Substitutions in an antibody Fv against a DUF2442 domain-containing protein

The target was a DUF2442 domain-containing protein from Gammaproteobacteria: MTLPKVSTVIAKPGYILVLKFTDGKTGEVCIAESLHGPLFEPLRKPENFLLAAVDDFGAVYWPLPECNHTPDYAPDALYRMLG

The starting Fv, numbered sequentially along each chain, was: VH: QVQLVQSGAEVKKPGASVKVSCKASGYTFTRFFISWVRQAPGQGLEWMGVIKGSGSAEYAQKLQGRVTMTTDTSTSTAYMELRSLRSDDTAVYYCARDTQHALDVWGQGTTVTVSS VL: DIQMTQSPSSLSASVGDRVTITCRASEDILYLLSWYQQKPGKAPKLLIYAAARLQTGVPSRFSGSGSGTDFTLTISSLQPEDFATYYCQQNFDLKTFGQGTKLEIK

Structure prediction before any mutation:
């Protein structure tokens, strides 16, 4: 299996990502349990979580306006969460 | 402090090209995109396109074929080149840091005047 | 292309007034809308992003609301420094701006 890449992401309430991958696979994942530690804890604020975007490598990331550093989430991990 | 500093004003003749630079500082350049926006005298804002940290770009349909956006990550600088200039390309050209949800920091603007 | 239509195109108001400006998208853009303020001779300034999120440093009299196709910017008590042109921008696809709303002092 080739390395999965996210093509679109939409954030929903409840820390849910609605995903479409470049291979056509789609689904929703909840990442609430991943939102800890200095990098990810700011995403517990819903206004930050909804800024989910796709980077150049097909990973989900959050380009937070107040911060120079951006959390990201590996696309293979997200793909596995879809089953 | 996040800052975008653009190159100076330009005067061009129709048919020429212009290349505007935008130097970023105060943040990790490759983690954000750069959008370019122009504003003709007395007119509204027009989004021109975006250049991603990787070097890929998306352009407004109106400008396809005439615009090229690039970056030099070693200098944290974005460039916008507009070719085959016409008098209606006279505008102030802005670069802005693009979070994909907003343009949160703007350059000071570069005036480009196209006159015969 | 997603067209963004602002209403009104211009308005006059007095200091202390409550002002609302609307923005309509030609298709569903979810929450992917931002608002900017621009004063003559200056670069635009981000006010609101993701429909309702206030940018750091922006006074709390500014607020945004809406989702889908209909969005509103509200200034709860107009101040002298708020006389400017306001733009909405969709961030769903190709990031088009509305035509602008000029807010003038009465």
């Amino acid at each position: 299996m080739t390395l999965p890449k996210v093509s679109t992401v939409i954030a929903k309430p409840g820390y849910i990502l609605v995903l479409k991958f470049t291979d056509g696979k789609t689904g929703e994942v909840c990442i609430a349990e991943s939102l800890h530690g200095p990098l990810f804890e700011p995403l517990r604020k819903p206004e930050n979580f909804l800024l989910a975007a796709v980077d150049d490598f097909g990973a989900v990331y959050w380009p937070l306006p107040e911060c120079n550093h951006t959390p990201d989430y590996a696309p293979d991990a997200l793909y596995r969460m879809l089953g | 402090q996040v800052q975008l500093v653009q190159s100076g004003a330009e005067v061009k003749k129709p048919g020429a090209s212009v290349k505007v630079s935008c130097k970023a500082s105060g943040y990790t350049f490759t983690r954000f995109f750069i959008s370019w926006v122009r504003q003709a005298p007395g007119q509204g804002l027009e989004w021109m396109g975006v250049i991603k940290g990787s070097g890929s770009a998306e352009y407004a349909q109106k400008l396809q074929g005439r615009v090229t956006m690039t970056t030099d990550t070693s200098t944290s600088t974005a460039y916008m080149e507009l070719r085959s200039l016409r008098s209606d390309d006279t505008a102030v050209y802005y670069c802005a840091r693009d979070t994909q949800h907003a343009l949160d920091v703007w350059g000071q603007g570069t005036t480009v005047t196209v006159s015969s | 292309d997603i067209q963004m239509t602002q209403s009104p195109s211009s308005l006059s108001a007095s200091v202390g007034d409550r002002v609302t400006i609307t923005c309509r998208a030609s298709e569903d853009i979810l929450y992917l809308l931002s608002w900017y303020q621009q004063k003559p001779g200056k670069a635009p300034k981000l006010l609101i992003y993701a429909a309702a999120r206030l940018q750091t440093g922006v006074p709390s009299r500014f607020s945004g609301s809406g989702s889908g196709t209909d969005f509103t910017l509200t200034i709860s008590s107009l101040q002298p420094e708020d006389f400017a042109t306001y733009y909405c921008q969709q961030n769903f696809d190709l990031k088009t701006f509305g035509q602008g709303t000029k807010l003038e002092i009465k």

None of these binders was made or tested, and all structures and binding effects are predictions.

The first step combined heavy G53N + light Q55I. The glycine, in CDR-H2, grazed target D56, while the CDR-L2 glutamine had no steady contact. The variant's predicted grip was looser than before. It could not be placed reliably on the target, so the cause is uncertain, though the loop may need glycine's flexibility. The starting design remained the parent sequence.

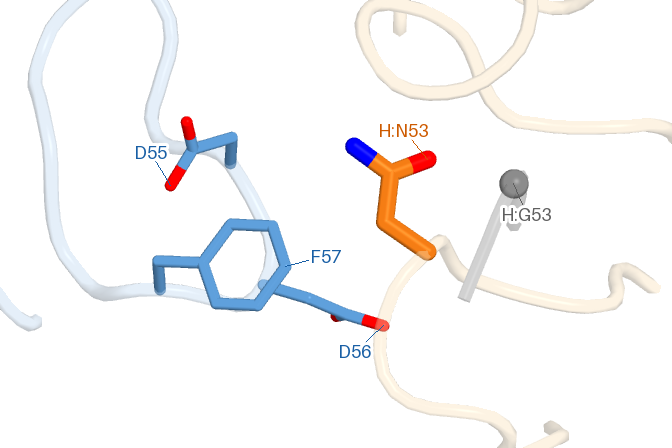
Heavy G53N near target D55, D56 and F57, with the old side chain gray, the new one orange and target residues blue. Throughout, dashed lines are the polar contacts of just the one model drawn; the discussion ignores those that don't recur across predictions.

Next came heavy R31Y + heavy T99E. The CDR-H1 arginine formed a salt bridge with target D72 and lay against T70, hydrogen-bonding to it, while the CDR-H3 threonine brushed target P63. Carrying these substitutions, the binder was expected to attach less firmly. No dependable pose emerged. A bulky ring or an added negative charge may have suited this acidic region poorly, and both were dropped.

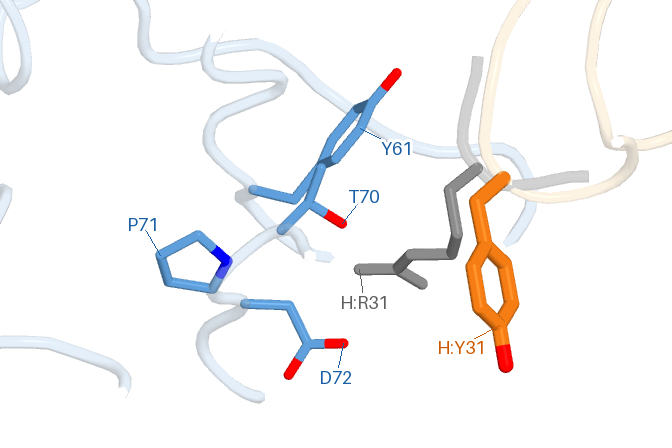
Heavy R31Y with target Y61, T70, P71 and D72.

Heavy T30S + heavy S54L changed a CDR-H1 threonine with no steady contact and a CDR-H2 serine that touched and hydrogen-bonded to target D56. The modelled complex held together more tightly than the parent's. Heavy S30 now grazed target D56, heavy L54 grazed target F57, and light R53 gained a hydrogen bond to the target's E47 backbone. Leucine may offer a better nonpolar partner for the phenylalanine ring, but neither substitution was tried alone. This variant became the parent sequence.

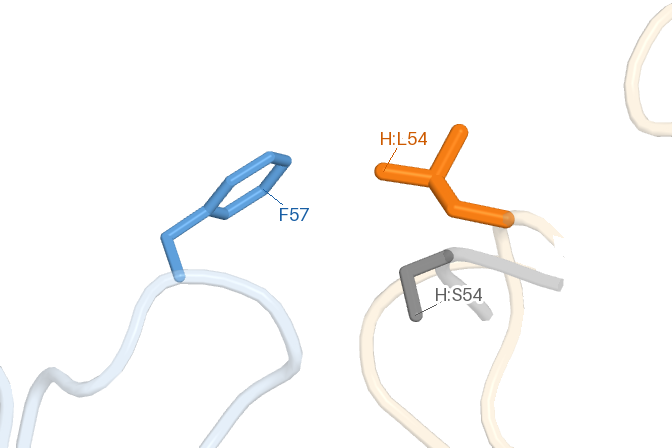
Heavy S54L beside target F57.

The following step was heavy Q100V + light R53H. The CDR-H3 glutamine rested on target A53 and hydrogen-bonded to the V54 backbone. The CDR-L2 arginine lay against target E47, bonding to its backbone and to N48. The variant was predicted to associate less readily, and its position was unresolved. Valine has no hydrogen-bonding side chain, and histidine is shorter than arginine and mostly neutral, so either could have cost a polar contact. Neither was kept.

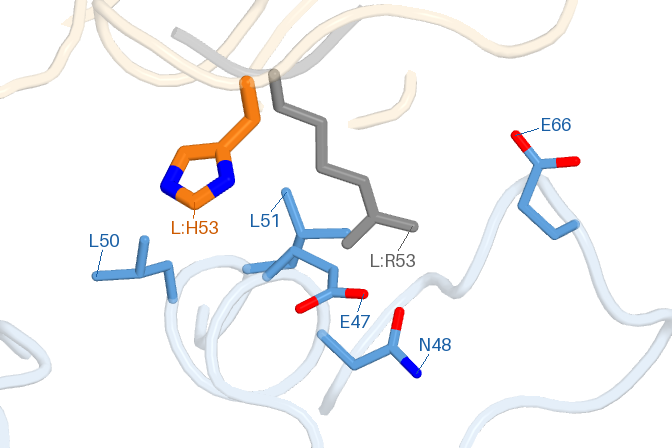
Light R53H with target E47, N48, L50, L51 and E66.

In heavy F29S + light F92Y, the CDR-H1 phenylalanine had no lasting contact, whereas the one in CDR-L3 sat against target I10. The computed grip was tighter than before. Light Y92 kept the I10 contact, heavy S29 stayed clear of the target, and light R53 lost its bond to target N48. These contacts do not explain the gain. Both substitutions entered the parent sequence.

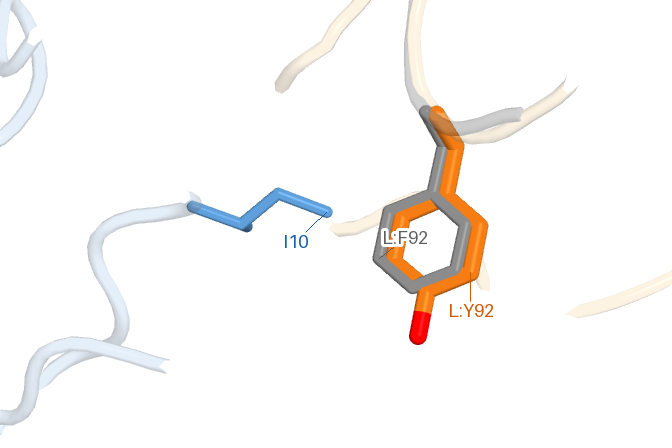
Light F92Y beside target I10.

Heavy Q100I + light L30F replaced the glutamine at target A53 and V54, along with a CDR-L1 leucine that skimmed target I10, A11 and K12. With this pair, the binder was predicted to attach less firmly. Heavy I100 packed against target A53 and Y61, light F30 met target I10, and new contacts elsewhere included a salt bridge from heavy R31 to target D55. The bond to the V54 backbone was gone, however, and the added packing may not have repaid it. The parent sequence stood.

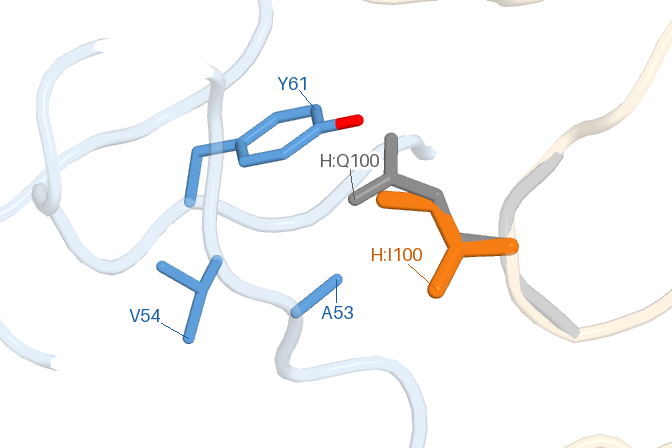
Heavy Q100I with target A53, V54 and Y61.

Heavy Q100G + light Y92F removed the same glutamine's side chain and took the hydroxyl off the tyrosine at target I10. The complex was predicted to be much weaker than the parent's, with no trustworthy pose. Glycine gives up side-chain packing and hydrogen bonding and can loosen a loop, although the return to phenylalanine may also have contributed. The pair was discarded.

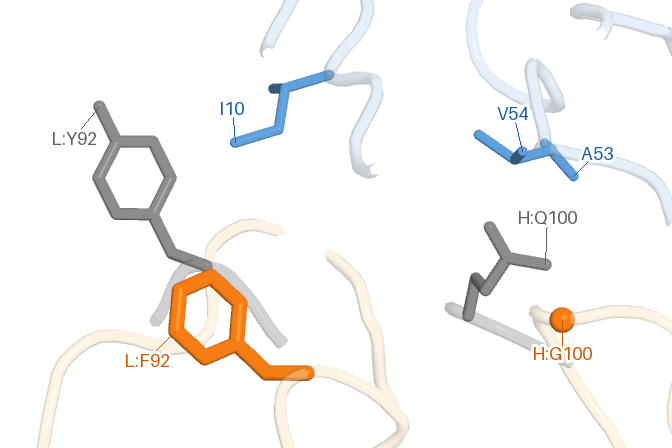
Heavy Q100G + light Y92F with target I10, A53 and V54.

Heavy L54D + light L30Y altered the leucine that by now rested on target D56 and the one skimming target I10 through K12. This variant was expected to associate less readily. Light Y30 packed against target I10 and the heavy G53 backbone bonded to target D56, but heavy D54 made only glancing contact with that aspartate. Repulsion between the carboxylates is a plausible reason, and the substitutions were set aside.

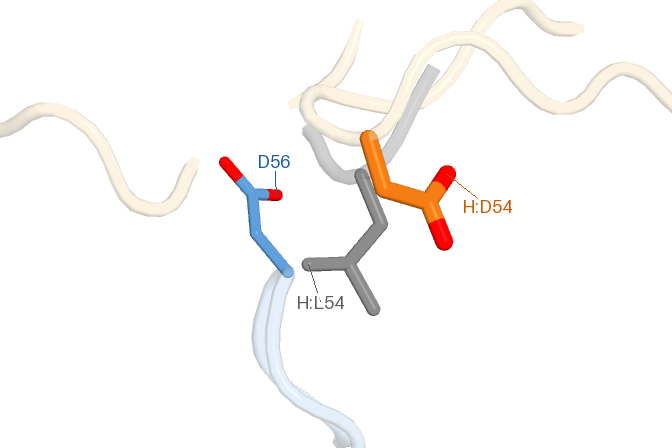
Heavy L54D beside target D56.

Heavy F33R + heavy Q100G changed a CDR-H1 phenylalanine that brushed target V54 and the glutamine bonded to that residue's backbone. The predicted grip was far looser, and the binder found no clear placement. Both variants with this glycine fared very poorly, which casts suspicion on it without clearing the arginine. The parent sequence was retained.

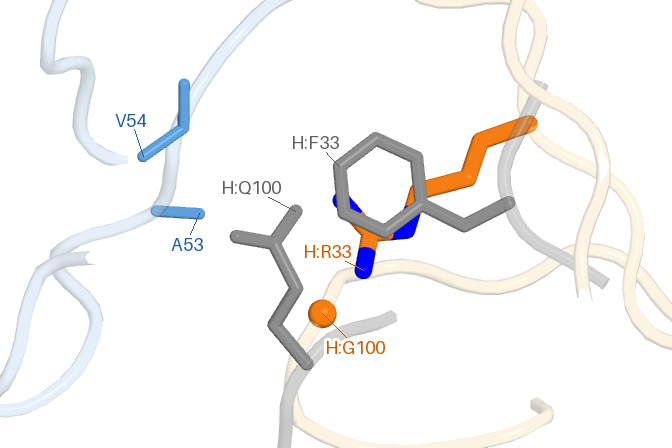
Heavy Q100G + heavy F33R with target A53 and V54.

Heavy F32Y added a hydroxyl to a CDR-H1 ring that had no steady contact in the parent sequence. Carrying it, the binder was predicted to attach about as firmly. The tyrosine also stayed off the target, presumably leaving its hydroxyl nothing to contribute. Phenylalanine was kept.

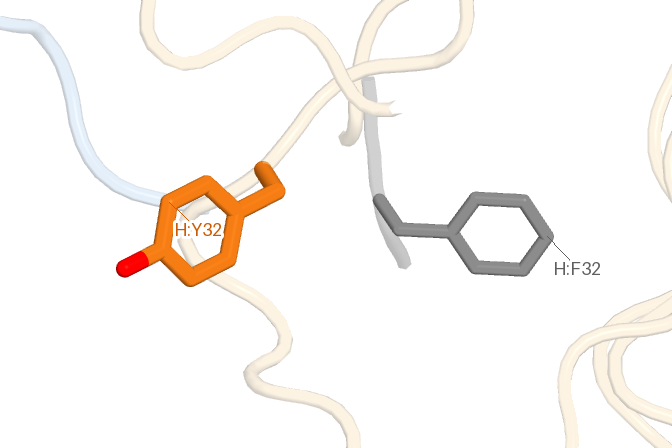
Heavy F32Y, with no target residue close enough to be drawn.

Heavy Q100R + light L94G exchanged the glutamine at target A53 and V54 and a CDR-L3 leucine with no regular contact. The modelled complex was much weaker than the parent's. Yet heavy R100 preserved the glutamine's contacts, and heavy R31 and F33 gained some with target aspartates. Light G94 made none, while light L32 lost its hold on target I10. Glycine may have unsettled the light-chain loops, but the arginine could equally be responsible. Neither was adopted.

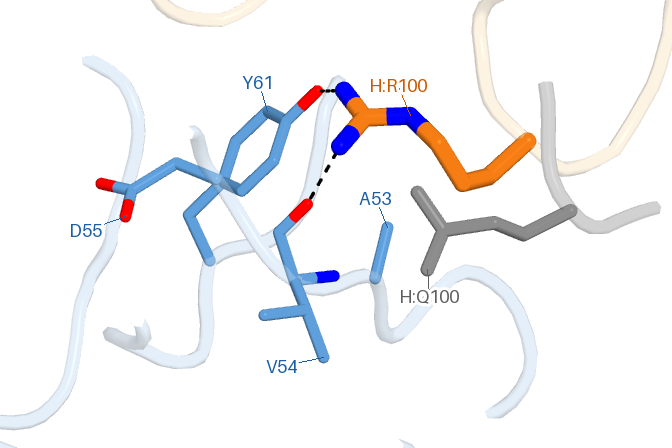
Heavy Q100R with target A53, V54, D55 and Y61.

Light L32W + light Y92S changed the CDR-L1 leucine and CDR-L3 tyrosine that both pressed against target I10. The variant was predicted to associate far less readily, and its pose was uncertain. Tryptophan may have crowded the isoleucine while serine left it uncovered. The parent sequence was unchanged.

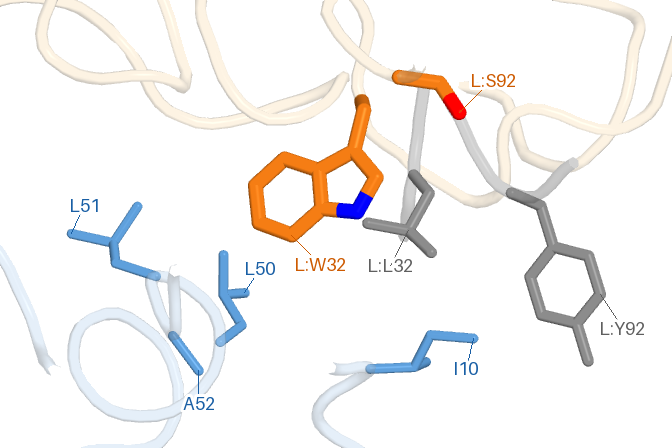
Light L32W + light Y92S with target I10, L50, L51 and A52.

Heavy F33I replaced only the ring that brushed target V54. The computed grip was looser than before. The isoleucine grazed target Y61 instead, even as heavy R31 formed a salt bridge with target D55 and the CDR-H2 backbone gained hydrogen bonds to target D56. The contacts do not account for the loss, though the ring may help support the neighboring loops. Phenylalanine stayed.

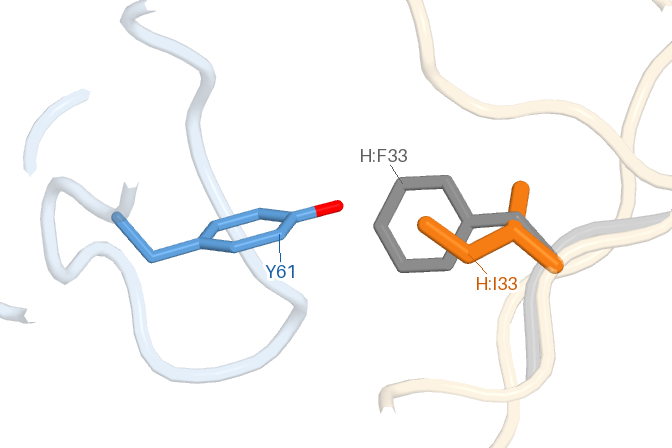
Heavy F33I beside target Y61.

Light R53D reversed the charge of the arginine bonded to the target's E47 backbone. With this substitution alone, the binder was expected to attach far less firmly, and no reliable pose was found. Aspartate cannot donate that hydrogen bond and would probably be repelled by the glutamate. The arginine was retained.

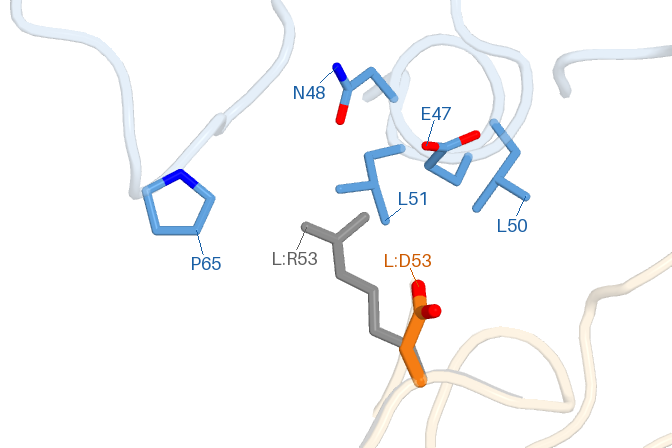
Light R53D with target E47, N48, L50, L51 and P65.

Heavy L54S + light Y92I restored serine in place of the leucine on target D56 and replaced the tyrosine on target I10. The complex was predicted to be weaker than the parent's. Both new residues kept those contacts, the heavy S54 backbone bonded to target D56, and heavy R31 paired with target D55. The smaller side chains may have buried less surface, but the contacts give no clear cause. Neither was carried forward.

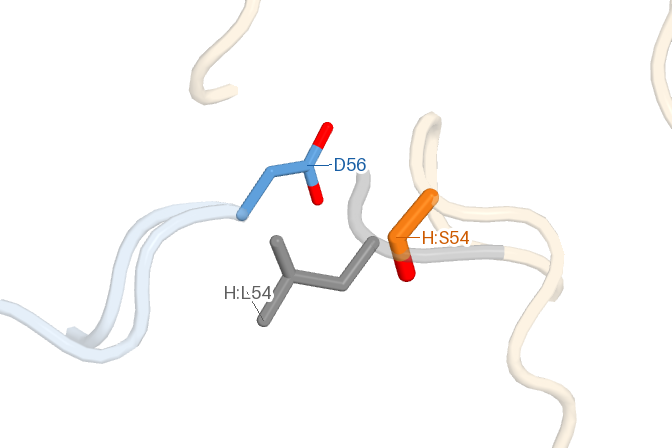
Heavy L54S beside target D56.

Heavy R31S shortened the arginine, which in this parent sequence only grazed target D56. The variant was predicted to associate more readily. Heavy S31 nestled against target D55 and hydrogen-bonded to Y61. Heavy S30 also met target Y61, and the backbones of heavy S30 and F32 bonded to target D56. A small side chain probably let CDR-H1 settle closer than arginine or the earlier tyrosine allowed. This substitution was kept.

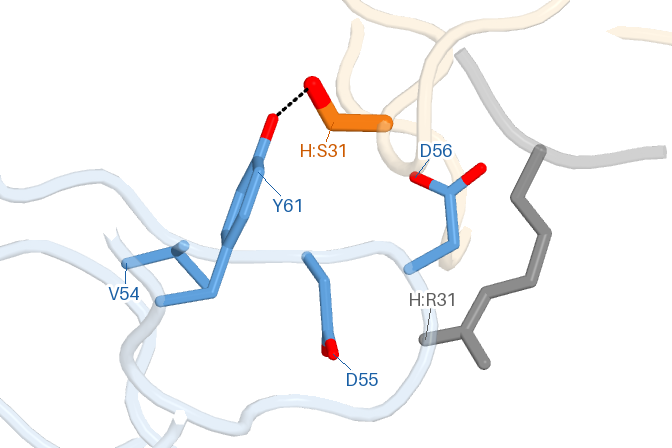
Heavy R31S with target V54, D55, D56 and Y61.

The best design carried heavy F29S + T30S + R31S + S54L and light F92Y. It was predicted to bind far better than the starting Fv, with moderate confidence in its interface.

Its sequence was: VH: QVQLVQSGAEVKKPGASVKVSCKASGYTSSSFFISWVRQAPGQGLEWMGVIKGLGSAEYAQKLQGRVTMTTDTSTSTAYMELRSLRSDDTAVYYCARDTQHALDVWGQGTTVTVSS VL: DIQMTQSPSSLSASVGDRVTITCRASEDILYLLSWYQQKPGKAPKLLIYAAARLQTGVPSRFSGSGSGTDFTLTISSLQPEDFATYYCQQNYDLKTFGQGTKLEIK

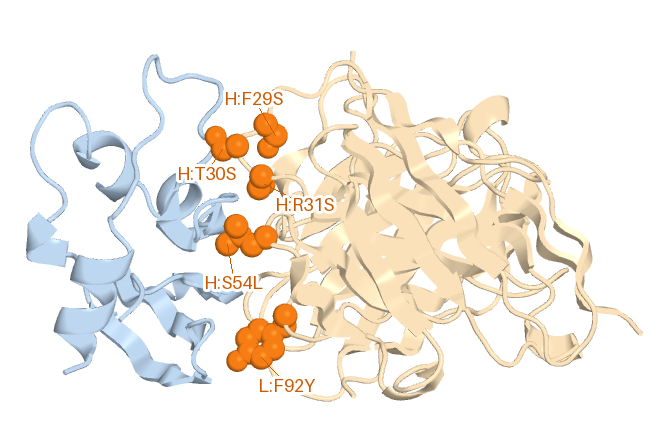
The final complex, with the target pale blue, the binder pale orange and side chains that differ from the start as orange spheres.

Around target D55, D56 and Y61, the predictions favored a small polar residue at heavy 31, with the CDR-H1 backbone close enough to hydrogen-bond. Beside it, leucine at heavy 54 covered target D56 and F57, and heavy 33 did best as phenylalanine. Target A53 and V54 suited glutamine at heavy 100, although every replacement there came with another substitution. On the light chain, the predictions favored L32 and Y92 against target I10, and arginine at 53 beside target E47. Light Y31, light Y49 and heavy H101 covered target L50 and L51 but were never varied.

The clearest thing to avoid was a negative charge at light 53. Evidence from paired substitutions also argued against aspartate at heavy 54, glycine or branched nonpolar residues at heavy 100, and resizing the side chains around target I10. Extra contacts alone were a poor guide, since the salt bridge from heavy R31 to target D55 appeared only in variants predicted to bind more weakly.